Antibody variants against Helicobacter hepaticus HypC

The starting antibody Fv covers a mixed surface on the hydrogenase maturation factor HypC. At its center, target residues Asp21 to Arg27 present two hydrophobic side chains.Charged strands and one face of a helix lie around them. None of these binders has been made or assayed; all structures and outcomes are computed.

Target: MCLAIPSKVVEIKDNNMAVVDTLGVSREASLDLLNESVNIGDWVLLHIGYVMSKIDEESARESLRLYEQILQSMQEEENERIEANK

Starting design: VH: EVQLVESGGGLVQPGGSLRLSCAASGFTYYFVRDNWVRQAPGKGLEWVGEIFSKDYGYTTHYAESVKGRFTISRDDSKNSLYLQMNSLKTEDTAVYYCARKGYPKSDGSFGGKLNFPWGQGTTVTVSS VL: DIVMTQTPLSLSVTPGQPASISCKSSQSLLFVFGAQMLNWVLQKPGQSPQRLIYEASNRDSGVPDRFSGSGSGTDFTLKISRVEAEDVGVYYCMQNLLNGTFGQGTKLEIK

Folding the sequences together gives this model.
């Protein structure tokens, strides 16, 4: 399952690219699939290097909470696997 | 290159308090994740704590050695990060550095993310 | 707490020779976007610390390409392909996945 990652736009670049940030981790993403402009400070949903949509700040926070829980679950599973191999 | 400047260090007796500040240059920034790090004389680096941006509710986390005694805060209108240190112990004697992850806001003339180098630090000495 | 273990704690290298520093975490450092939340920090004698590598393998601006970082999960390595005199100092790995934790540091000296 591919999750859309809520991210804040921190830079808009030439060539229809943006830099986005989630919890202090940033990466470039293409705006090619988006039919509207973005501004620095906007919240977006990111999928496989593309901005898929804009979202409001409250929706972004709720999506981040869910995403953090999934990440924590994945980290716990990985740590259980490492411990079992000791 | 943007610079961070720590200040507020000094000599204080055990049980005392100090407030450290970390200021960035005059541009407007979005700081997403900020840290305080310290280095006791002749020792390695020790993480003190962190604070996230308003988007994450200004969530803070602390090293066990300082939890309950130190409080991290920030004032986004001043581009400033703070460390309130209470109930100081001799073990808190160190040079304190701030380390911030941030981006310039686009209403300025420059683009791109900036790496914020560590400042020169501010020295806290806790002794009787 | 995530424990960070560096090896070796001290390293003496002839100029022009390679150097390698290992850093192991007590749990996985995997995060969003597949990022490995491992940093390498250098403190040269008498100077403030400076970050060299972030997210395990990305060099900061101005860091020479003789520095490279690699690894994932719990095992990470910093390599210097050819050590120069200016590379002396103490190298720390630091995780920033959950809170923050530094390794003990590796002192690099020129032989």

Numbering runs sequentially along each chain. Binder residues are labeled heavy or light, and unlabeled residues belong to the target. Each mutant is compared with the parent sequence, the best design so far.

1. Predicted affinity after heavy F52R + heavy S109G: improved. Heavy Phe52, in CDR-H2, rests on Leu23. Arginine keeps that contact and adds a salt bridge to Glu68, which plausibly suits a spot where hydrophobic and acidic surface meet. Heavy Gly109 only grazes the target, but the two swaps are not tested separately. Both carry forward.

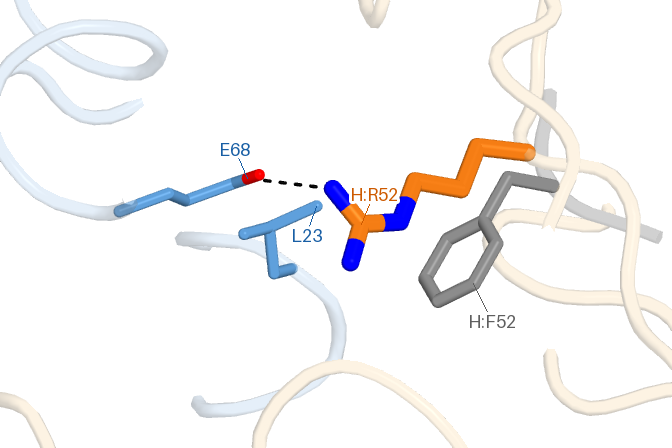
Heavy F52R beside Leu23 and Glu68, with the old side chain gray, the new one orange and target residues blue. Dashes in these pictures mark polar contacts in a single prediction; a bond that most other predictions lack is treated as absent in the text.

2. Carrying heavy G108D + heavy F116Y + light V32P, the binder is expected to attach about as firmly as the parent sequence. In CDR-L1, proline keeps valine's contacts with Ile5 and Tyr67, trading those with Thr22 and Val25 for a backbone hydrogen bond to Arg27. The exchange may be roughly even, and the two CDR-H3 swaps make little or no contact. The parent sequence stays.

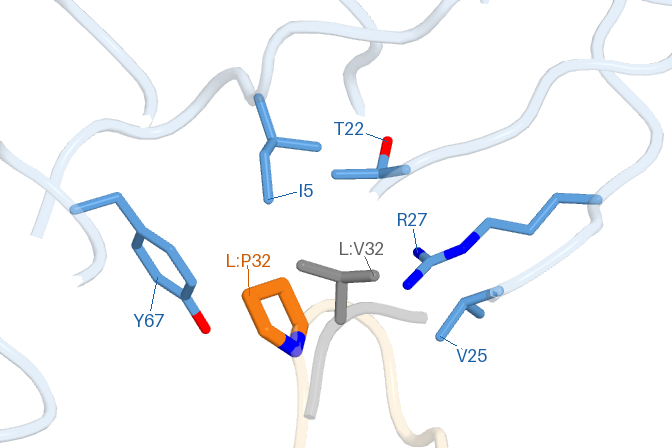
Light V32P with Ile5, Thr22, Val25, Arg27 and Tyr67.

3. This mutant carries heavy V32I + heavy D55E + light V32P and is predicted to underperform the parent sequence by a wide margin. Heavy Glu55 preserves the salt bridge to Lys8, but heavy residues 32, 33 and 52 all stop packing against Leu23. Poorer burial of that leucine may explain the drop. The swaps are discarded.

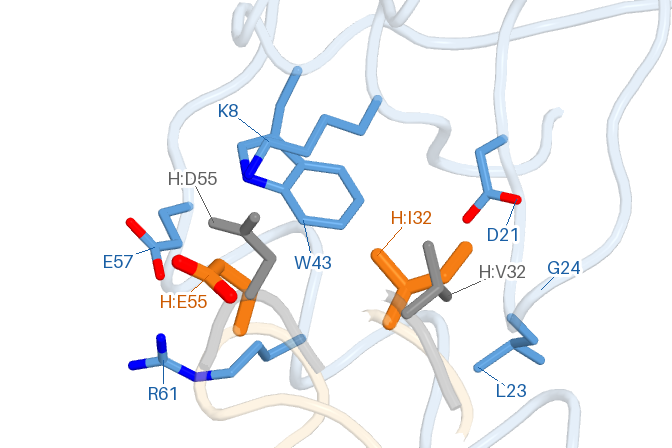
Heavy D55E + heavy V32I near Lys8, Leu23, Trp43 and Glu57.

4. Heavy V32I + heavy D55E + heavy G108D is evaluated for binding, and the computed call is neutral. Here heavy Ile32 lies against Leu23 as valine does, while heavy Glu55 still pairs with Lys8 and also reaches Trp43. Heavy Tyr30 loses its packing on Lys8, so gains and losses may cancel. Nothing carries forward.

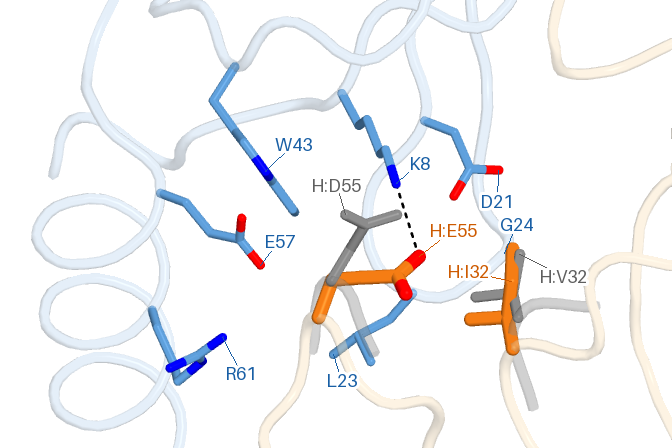
Heavy D55E + heavy V32I with Lys8, Leu23, Trp43 and Arg61.

5. Of the parent sequence and the heavy Y29F + heavy R52F + heavy G111S mutant, the better predicted binder is the parent sequence, which stays. Restored heavy Phe52 still meets Leu23 but cannot pair with Glu68. The other two positions hardly engage the target, making the missing salt bridge the likeliest cause.

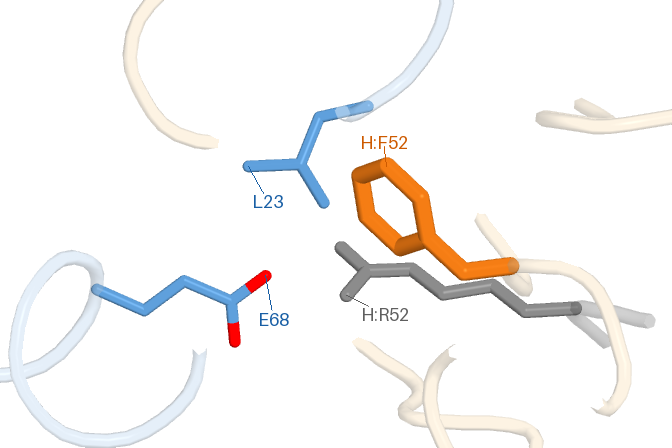
Heavy R52F beside Leu23 and Glu68.

6. Note on heavy G108D + light V32P + light N99V: improves modelled affinity. Light Pro32 again gives up Thr22 and Val25 for a backbone bond to Arg27. Elsewhere, heavy Leu114 gains contact with Ser26 and light Ile2 with Gln75. The difference from mutant 2 is light N99V instead of heavy F116Y. Neither position holds a steady contact, so direct contacts do not explain the advantage. All three swaps carry forward.

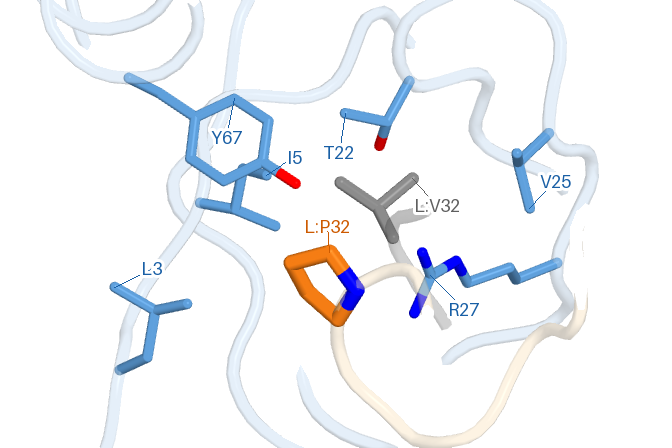
Light V32P among Leu3, Ile5, Thr22, Val25, Arg27 and Tyr67.

7. Predicted affinity after heavy R52F + light F33L: reduced. The salt bridge to Glu68 disappears again. Light Leu33 keeps Ile5, Arg27 and Leu46 but loses the phenylalanine ring's contacts with Leu3, His47 and Ile48. Either swap could be responsible, and neither is kept.

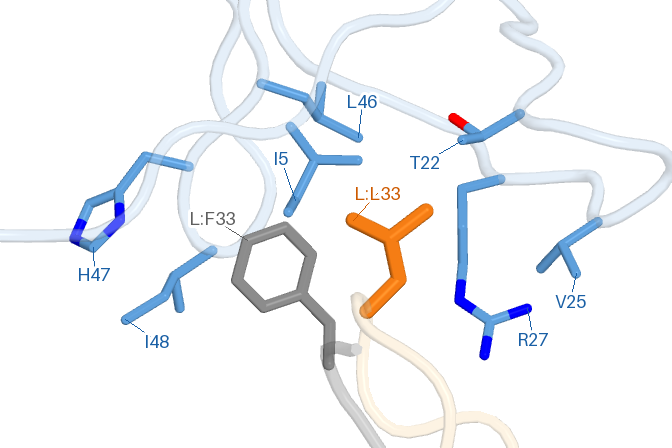
Light F33L with Ile5, Arg27, Leu46, His47 and Ile48.

8. Carrying heavy V32I + heavy D55E + heavy G112E, the binder is expected to attach far less firmly. The first two swaps largely preserve contacts with Asp21 and Lys8. Heavy Gly112 has no steady contact, whereas glutamate there presses against Glu11, so repulsion between the carboxylates is a likely cost. Light-chain contacts with Gln75 also go. The parent sequence stays.

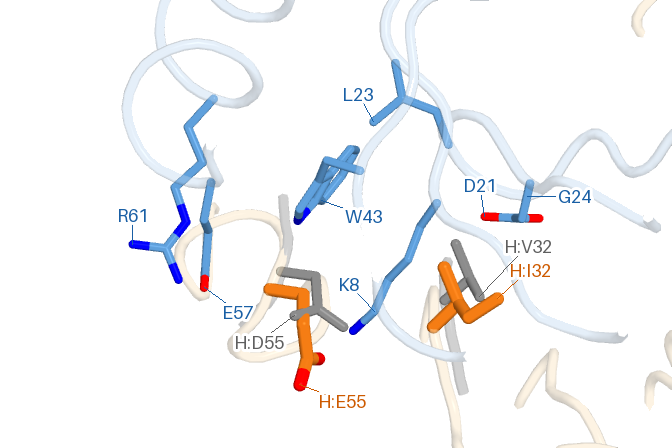
Heavy D55E + heavy V32I near Lys8, Asp21, Glu57 and Arg61.

9. This mutant carries heavy V32I + heavy D55E + heavy K101G and is predicted to outperform the parent sequence slightly. The longer heavy Glu55 holds Lys8, adds Trp43 and no longer sits close to the like charge of Glu57. Heavy Ile32 makes only glancing contact, and heavy Gly101 gives up lysine's contact with Gly24, while heavy Arg52 regains Leu23. The first two swaps also occur in neutral and much weaker mutants, so their value appears to depend on context. All three carry forward.

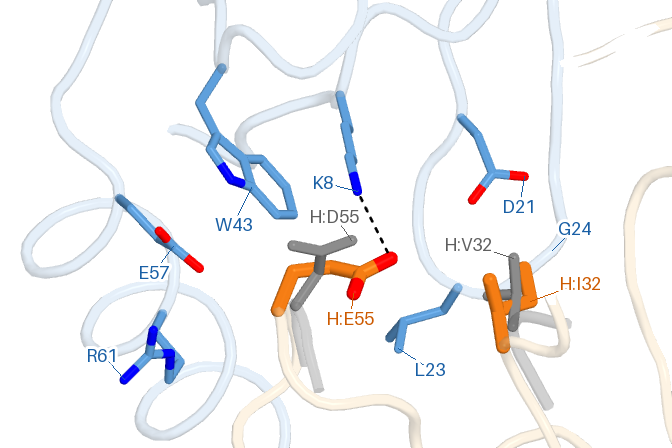
Heavy D55E + heavy V32I with Lys8, Asp21, Gly24, Trp43 and Glu57.

10. Heavy I32S + heavy G109S + light P32I is evaluated for binding, and the computed call is unfavorable. Light Ile32 adds Thr22 to proline's contacts, but the small heavy Ser32 loses touch with the target. Heavy Arg33 and heavy Arg52 both stop packing against Leu23, which may outweigh the gain. The swaps are dropped.

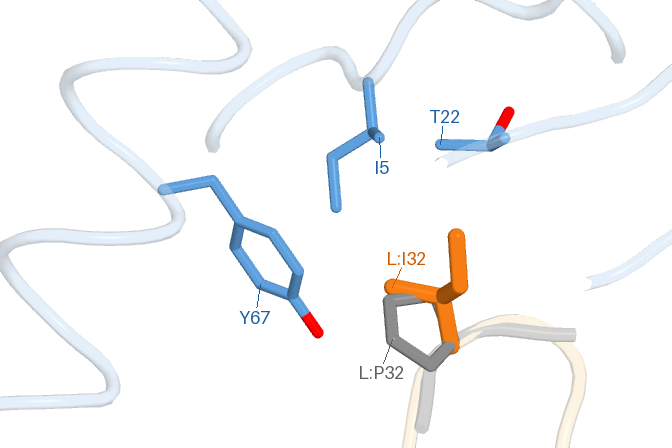
Light P32I beside Ile5, Thr22 and Tyr67.

11. Of the parent sequence and the light F33W + light L97H mutant, the prediction favors the parent sequence, which stays. Tryptophan keeps phenylalanine's contacts and adds Leu46, while histidine remains on Leu71 and hydrogen-bonds to Gln75. These local gains do not explain the result. The cost may lie elsewhere, as hydrogen bonds from heavy Tyr56 to Asp21 and heavy His61 to Glu68 are lost.

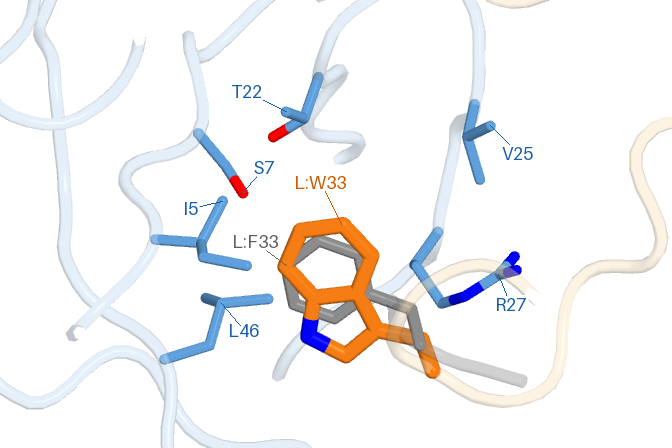
Light F33W with Ile5, Thr22, Arg27 and Leu46.

12. Note on heavy I32V + heavy N115Y + light F33L: weakens modelled affinity. Light Leu33 leaves Thr22 and picks up Cys2, Leu46, His47 and Ile48, while the heavy swaps make little or no contact. Both heavy Arg33 and heavy Arg52 again lose their packing on Leu23, suggesting that peripheral gains do not repay central losses. Nothing is kept.

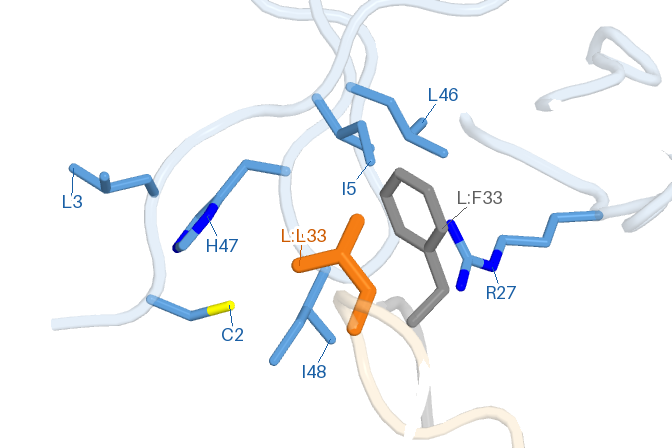
Light F33L among Cys2, Ile5, Arg27, Leu46, His47 and Ile48.

13. Predicted affinity after heavy Y30A + heavy K54W + light L97N: sharply reduced. Alanine removes heavy Tyr30's hydrogen bond to Lys8, and polar light Asn97 merely brushes Leu71, where leucine makes a hydrophobic contact. Heavy Trp54 settles against Glu57 and Arg61, apparently without compensating. The parent sequence stays.

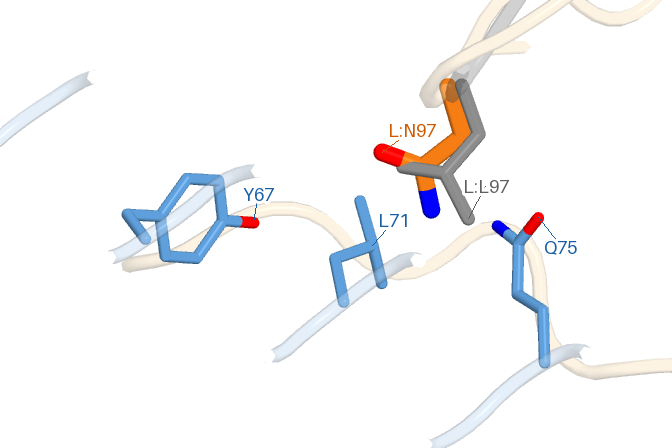
Light L97N near Tyr67, Leu71 and Gln75.

14. Carrying heavy I32S + heavy G57W, the binder is expected to attach with about equal firmness. Where glycine only skims Arg61, heavy Trp57 spreads over Trp43, Glu57, Arg61 and Leu64. However, heavy Ser32 has no steady contact, heavy Arg33 releases Leu23, and heavy Arg52 loses its salt bridge. The new surface may just offset these losses. Neither swap carries forward.

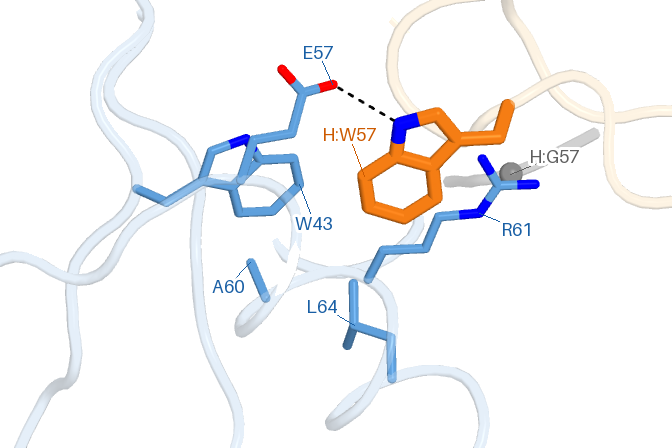
Heavy G57W with Trp43, Glu57, Ala60, Arg61 and Leu64.

15. This mutant carries heavy K54E + heavy L114Q + light Q27N and is predicted to underperform the parent sequence slightly. Heavy Glu54 bonds through its backbone to Arg61 without forming a salt bridge, and heavy Gln114 replaces packing on Gly24 with a hydrogen bond. Light Asn27, a methylene shorter than glutamine, loses the hydrogen bonds to Gln75 and Asn79, probably for lack of reach. The parent sequence stays.

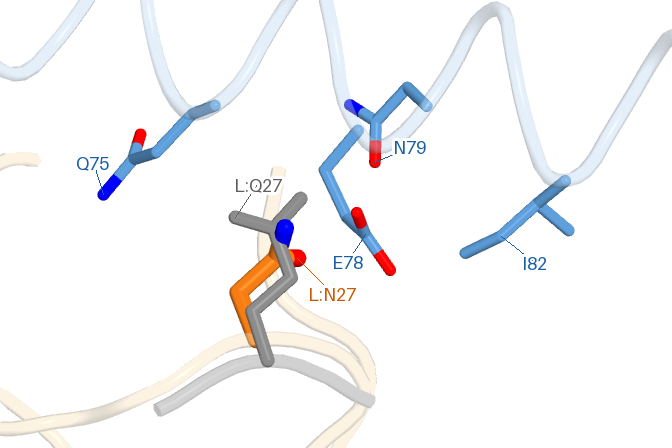
Light Q27N beside Gln75, Glu78, Asn79 and Ile82.

The best design overall is mutant 9, predicted to bind far better than the start and modelled with a confident interface. It carries heavy V32I + F52R + D55E + K101G + G108D + S109G and light V32P + N99V.

Final design: VH: EVQLVESGGGLVQPGGSLRLSCAASGFTYYFIRDNWVRQAPGKGLEWVGEIRSKEYGYTTHYAESVKGRFTISRDDSKNSLYLQMNSLKTEDTAVYYCARGGYPKSDDGFGGKLNFPWGQGTTVTVSS VL: DIVMTQTPLSLSVTPGQPASISCKSSQSLLFPFGAQMLNWVLQKPGQSPQRLIYEASNRDSGVPDRFSGSGSGTDFTLKISRVEAEDVGVYYCMQNLLVGTFGQGTKLEIK

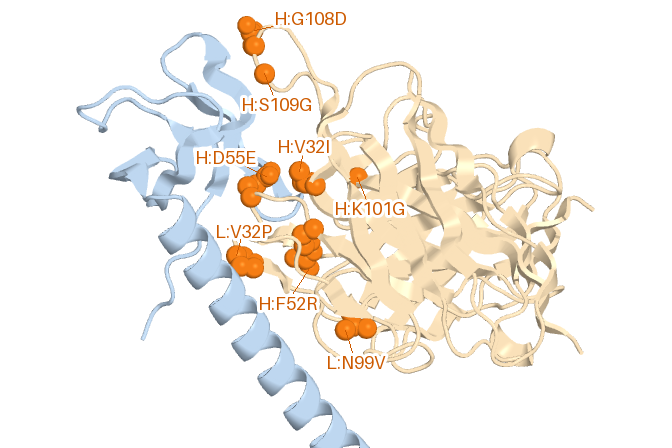
The final complex, with the target pale blue, the binder pale orange and side chains that differ from the start as orange spheres.

The predictions favor a binder that encloses the target's hydrophobic center and complements the charges around it. Heavy Arg33, heavy Arg52, heavy Tyr56 and light Phe31 surround Leu23, while light Phe31 and light Met37 help cover Val25. Arginine appears preferable to phenylalanine at heavy 52 because it also reaches Glu68. On the strands, Lys8 is met by an acid at heavy 55 and by heavy Tyr30, and Asp21 takes hydrogen bonds from heavy Tyr56 and heavy Tyr103.

On the light chain, the favored set is proline at 32 and phenylalanine at 33 against Ile5, leucine at 97 against Leu71, and glutamine at 27 reaching the helix. Because every mutant combines swaps, these single-position preferences remain inferences. The predictions argue against placing an acid at heavy 112 beside Glu11, replacing light Phe33 with leucine or tryptophan, making light 97 polar, or adding outlying contacts at the expense of packing around Leu23.